The target is a bacterial RadC-like JAB domain-containing protein, or one domain of it: MFELKFEDKVKVWKDLRTNLETHPRPFEALLHFVSKLPRSSSKTNAWDPKAKIEPWHLIEKDAFTEYEIAQLTAYTLQLTDRFCSSQIEIHISKETKKSILLYLVTVDNFIVIGYNNGITTVEELPTTVVSQKIYKMPTLN

The starting antibody Fv has a heavy chain (HC) and a light chain (LC), each numbered sequentially: VH: QVQLVESGGGLVKPGGSLRLSCAASGFTFDDYVMTWIRQAPGQGLEWVSYIFVTGSWTYYADSVKGRFTISRDNAKNSLFLQMNSLRVEDTAVYYCARDDLDTGLDVWGQGTTVTVSS VL: DIQMTQSPSSLSASVGDRVTITCRASQSIGNYLNWYQQKPGKAPKLLIYAASNLQSGVPSRFSGSGSGTDFTLTISSLQPEDFATYYCQQVYDSPKTTFGQGTRLEIK

All structures and effects described here are computed, and none is confirmed by experiment.

Against the target, the design swapping HC leucine 101 to phenylalanine is predicted to perform far worse than the starting antibody. Leu101, in CDR-H3, rests against Glu28 on a target helix, whereas the variant cannot be placed reliably. The rigid ring may be too bulky for this spot.

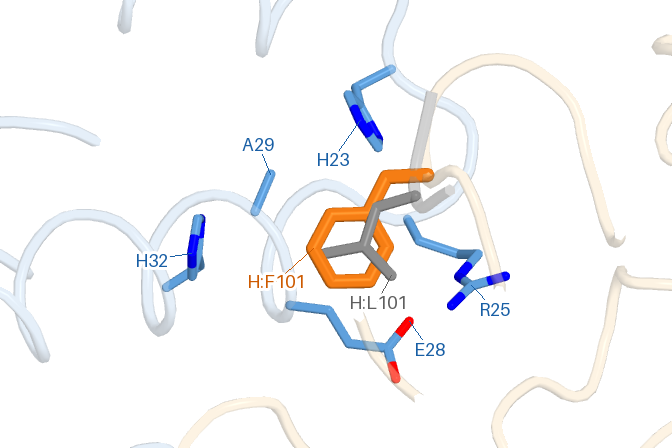
HC leucine 101 to phenylalanine is shown near target Arg25, Glu28 and His32, with the old side chain gray, the new one orange and target residues blue. These views use one predicted model apiece and draw its polar contacts as dashes; some don't hold up in repeat predictions, and the text doesn't count them.

As long as it includes LC lysine 96 to tyrosine, the binder is expected to fall far short of the starting design. Lys96, in CDR-L3, only grazes target Glu124, yet no dependable binding mode emerges with tyrosine. So faint a contact does not explain the loss.

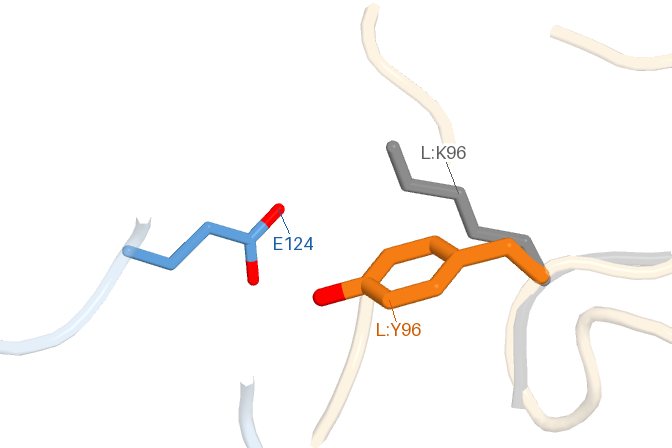
LC lysine 96 to tyrosine is shown near target Glu124, with the variant overlaid on the earlier pose.

Swapping HC aspartate 30 to asparagine leaves predicted binding about as it is. Asp30, in CDR-H1, makes a backbone hydrogen bond with target Lys36, while asparagine keeps no lasting contact. The bond seems dispensable, and the starting design remains the best so far.

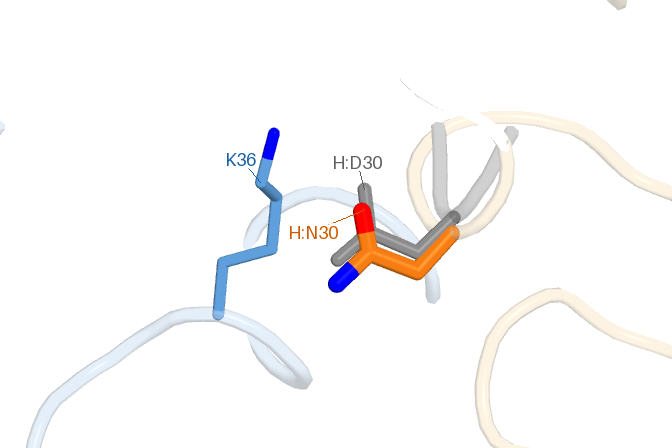
HC aspartate 30 to asparagine is shown beside target Lys36.

With HC leucine 101 to threonine, the design's computed standing is far below the best so far. Leucine's packing against target Glu28 gives way to an uncertain placement. Since both a larger ring and a smaller polar side chain fare badly, the site probably favors leucine's particular reach and shape.

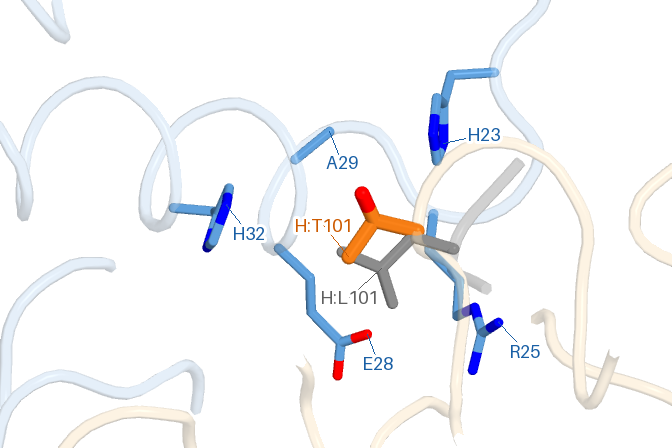
HC leucine 101 to threonine is shown near target Arg25, Glu28 and His32.

The variant combining HC phenylalanine 52 to histidine and LC tyrosine 32 to isoleucine loses predicted affinity. In CDR-H2, histidine covers target Leu31 and His32 as phenylalanine did, though its polar ring may suit the leucine less well. In CDR-L1, isoleucine stays against target Pro24 but cannot make tyrosine's hydrogen bond to target Arg82. New packing of HC Ser56 and Trp57 on target Asn117, and of LC Val91 on target Arg25, does not compensate.

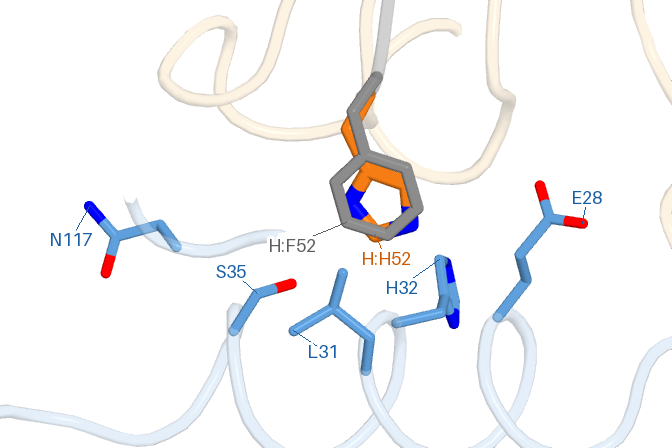
HC phenylalanine 52 to histidine is shown near target Leu31, His32 and Asn117.

The design pairing HC tyrosine 50 to aspartate with LC tyrosine 32 to asparagine performs far worse in the model than the best so far. These tyrosines hydrogen-bond to target Glu28 and Arg82, respectively, and the variant finds no convincing position. Aspartate would bring a negative charge toward Glu28, a plausible cause, although either swap could contribute.

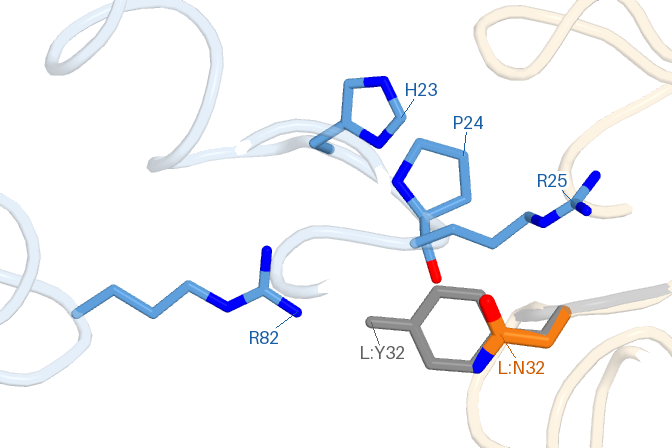
LC tyrosine 32 to asparagine is shown near target Pro24 and Arg82, with the variant overlaid on the earlier pose.

Given HC tyrosine 59 to serine and HC aspartate 102 to threonine, the binder is expected to outbind the best design so far, and both swaps are carried forward. Ser59, in CDR-H2, gives up a glancing contact with target Glu124. Thr102, in CDR-H3, preserves aspartate's hydrogen bond to His23 in a target loop. A neutral partner may be easier to bury there, but the contacts do not explain the gain or assign it to either swap.

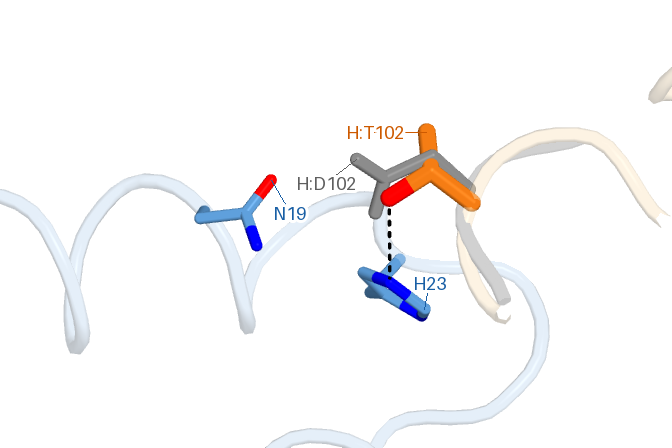
HC aspartate 102 to threonine is shown near target Asn19 and His23.

Together, HC tyrosine 50 to glycine, HC serine 56 to asparagine and HC threonine 102 to aspartate greatly weaken predicted binding. Beforehand, Tyr50 both packs against and hydrogen-bonds to target Glu28, Ser56 bonds to the backbone of target Asn116, and Thr102 bonds to target His23. Afterward, the complex cannot be modelled with confidence. Removing the tyrosine side chain could leave a cavity, though its share of the loss is unknown.

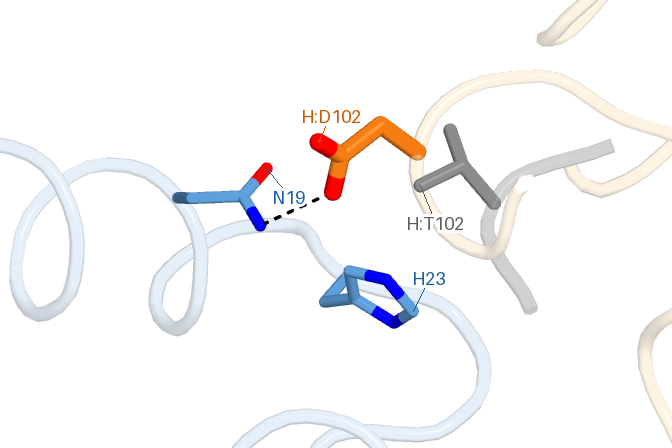
HC threonine 102 to aspartate is shown near target Asn19 and His23.

With HC valine 53 to isoleucine, the design stands above the best so far in predicted binding and takes its place. Valine, in CDR-H2, reaches only target His32, while isoleucine extends along the same helix to Ser35 and Lys36. HC Asp30 also gains a salt bridge with target Lys36. The added carbon probably fills spare room against the helix.

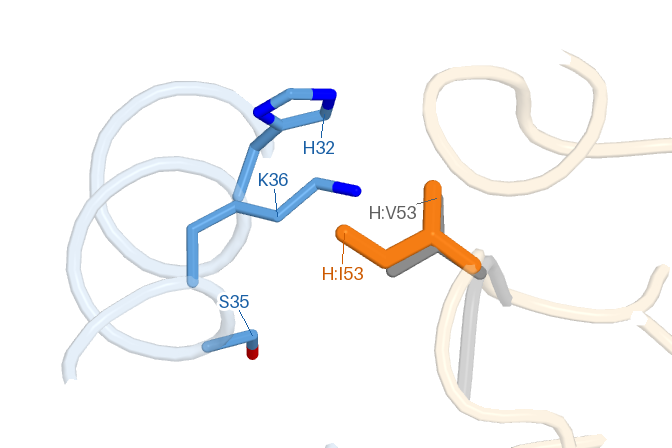
HC valine 53 to isoleucine is shown against target His32, Ser35 and Lys36.

The variant with HC tyrosine 50 to glutamine and HC serine 56 to tyrosine loses much of its computed affinity. The original residues hydrogen-bond to target Glu28 and the target Asn116 backbone, respectively, and their replacements yield no trustworthy arrangement. Glutamine may not reproduce tyrosine's geometry, and a ring may crowd serine's place. Every design replacing Tyr50 has fared very poorly, but always with other swaps present.

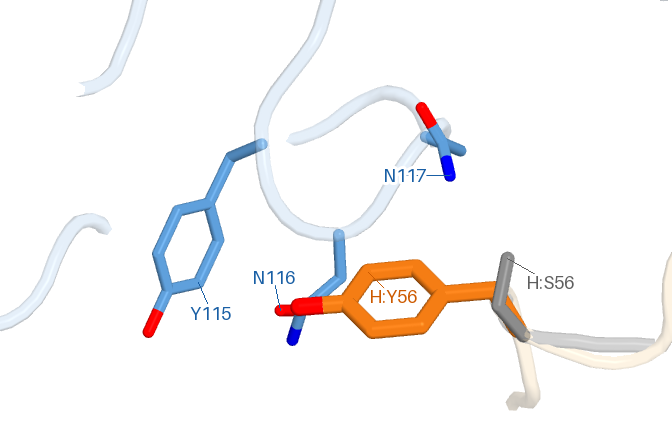
HC serine 56 to tyrosine is shown near target Tyr115, Asn116 and Asn117, with the variant overlaid on the earlier pose.

The design with HC isoleucine 53 to valine and HC serine 56 to asparagine is predicted to perform worse than the best so far. Valine retreats to target His32 alone, and HC Leu101 loses its own contact with that histidine. Asn56 trades serine's bond to the target Asn116 backbone for packing on target Asn117. Undoing the helpful isoleucine could account for the decline, so asparagine's effect stays unclear.

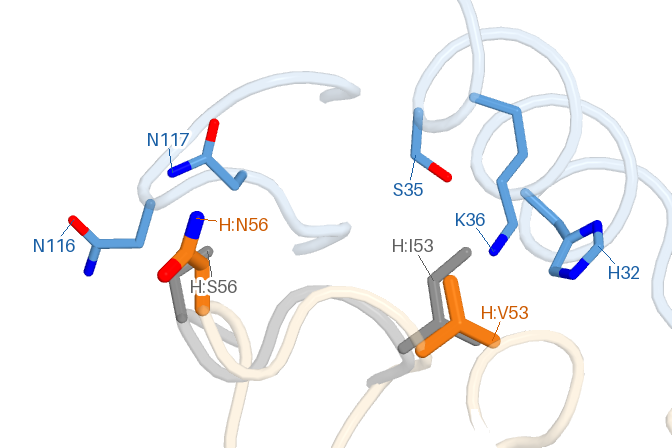
HC isoleucine 53 to valine and serine 56 to asparagine are shown near target His32, Ser35, Lys36, Asn116 and Asn117.

Carrying HC phenylalanine 52 to valine and HC tryptophan 57 to glycine, the binder is expected to trail the best design so far by a wide margin. Phe52 covers target Leu31 and His32, while Trp57, also in CDR-H2, spans the target's helical Glu28 and Leu31 and its strand residues Gly118 and Ile119. Without both rings, no reliable complex is predicted, presumably because much of the nonpolar contact surface is gone.

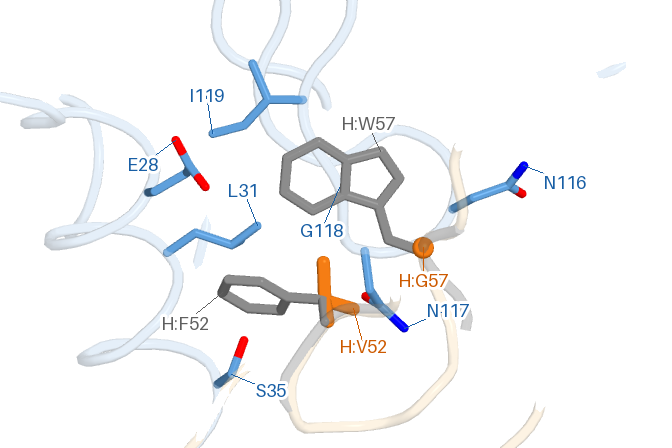
HC phenylalanine 52 to valine and tryptophan 57 to glycine are shown near target Leu31, Gly118 and Ile119, with the variant overlaid on the earlier pose.

Jointly, HC threonine 54 to asparagine, LC tyrosine 32 to alanine and LC serine 94 to glutamate strengthen predicted binding, and all three are kept. Position 54, in CDR-H2, stays peripheral, brushing target Asn117 but no longer Ser35. Ala32 still meets target Pro24 without tyrosine's bond to Arg82. In CDR-L3, Glu94 replaces serine's hydrogen bonds to target Arg25 and Glu28 with an Arg25 salt bridge and packing on both, despite the like charge of Glu28. LC Asn31 gains a hydrogen bond to the target Thr22 backbone, and LC Val91 settles against target Arg25. The salt bridge and a closer light-chain fit may both help, but no swap is isolated.

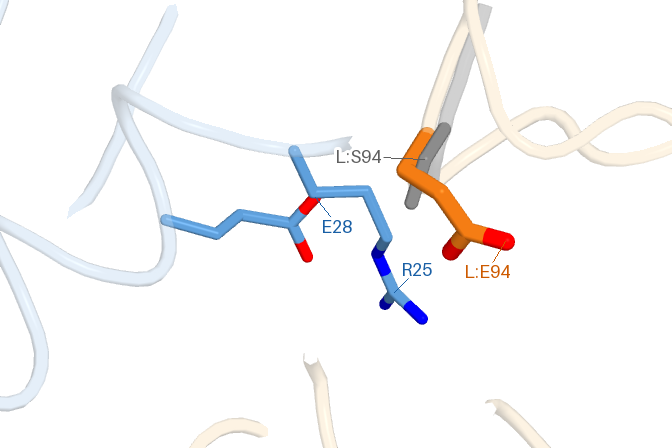
LC serine 94 to glutamate is shown beside target Arg25 and Glu28.

With HC isoleucine 53 to threonine and HC asparagine 54 to aspartate, the design's modelled standing is far beneath the best so far. Thr53 retains packing on target His32 and adds a hydrogen bond to it, but no longer reaches Lys36. Asp54 skims target Ser35 instead of Asn117. HC Asp30 and Asp31 lose backbone bonds to target Lys36 and His32, respectively, and HC Leu101 parts from that histidine. The grip on the helix appears to loosen, perhaps for want of isoleucine's nonpolar bulk, though aspartate may share responsibility.

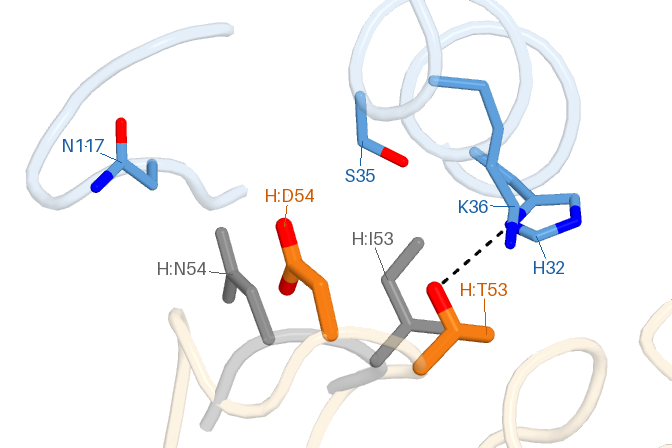
HC isoleucine 53 to threonine and asparagine 54 to aspartate are shown near target His32, Ser35, Lys36 and Asn117.

The LC asparagine 31 to aspartate variant suffers a large loss of predicted affinity. This CDR-L1 position gives up its bond to the target Thr22 backbone and finds no stable substitute, the binder shifts, and LC Ala32 leaves target Pro24. Asparagine probably donates a hydrogen bond to a backbone carbonyl, which a charged aspartate cannot do.

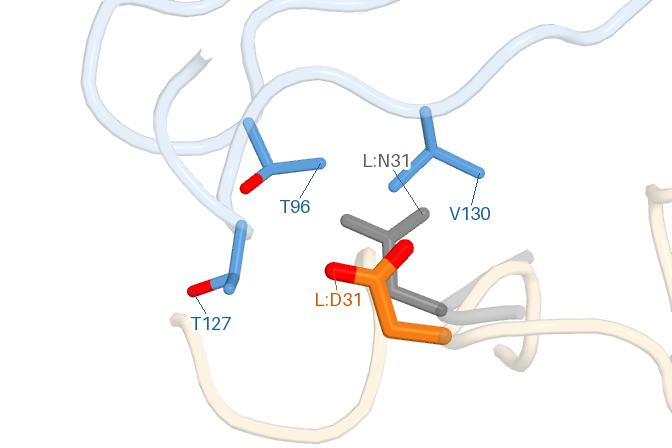
LC asparagine 31 to aspartate is shown near target Thr96, Thr127 and Val130, with the previous binder overlaid on the new pose.

The best design overall carries HC Ile53, Asn54, Ser59 and Thr102 with LC Ala32 and Glu94. It is predicted to bind far better than the starting antibody, through a confidently modelled interface: VH: QVQLVESGGGLVKPGGSLRLSCAASGFTFDDYVMTWIRQAPGQGLEWVSYIFINGSWTSYADSVKGRFTISRDNAKNSLFLQMNSLRVEDTAVYYCARDDLTTGLDVWGQGTTVTVSS VL: DIQMTQSPSSLSASVGDRVTITCRASQSIGNALNWYQQKPGKAPKLLIYAASNLQSGVPSRFSGSGSGTDFTLTISSLQPEDFATYYCQQVYDEPKTTFGQGTRLEIK

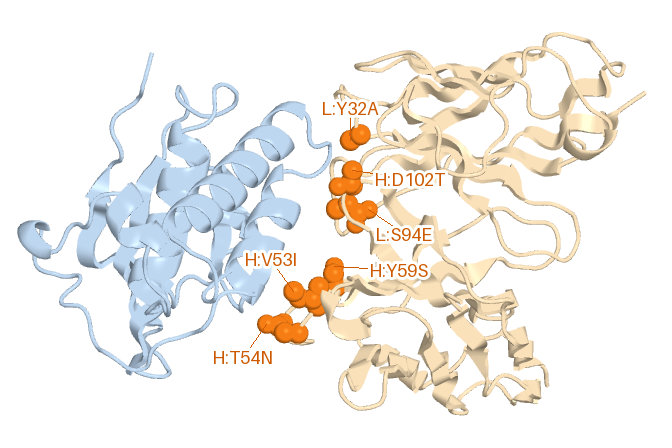
The final complex is shown with the target pale blue, the binder pale orange and side chains that differ from the start as orange spheres.

The predictions favor close nonpolar packing along the target helix from Glu28 to Lys36. Isoleucine at HC 53 and leucine at HC 101 have the most direct support, while aromatic HC Phe52 and Trp57, changed only in combinations, cover target Leu31 and the neighboring strand. The favored polar contacts join HC Tyr50 to target Glu28, HC Asp31 to target Lys36, HC Thr102 to target His23 and LC Asn31 to the target Thr22 backbone. Target Arg25 suits acidic partners at HC 99 and LC 94, and alanine suffices at LC 32.

The predictions disfavor phenylalanine or threonine at HC 101, a shorter side chain at HC 53, aspartate at LC 31 and tyrosine in place of LC Lys96, as well as designs that strip the aromatic rings from HC 50, 52 and 57.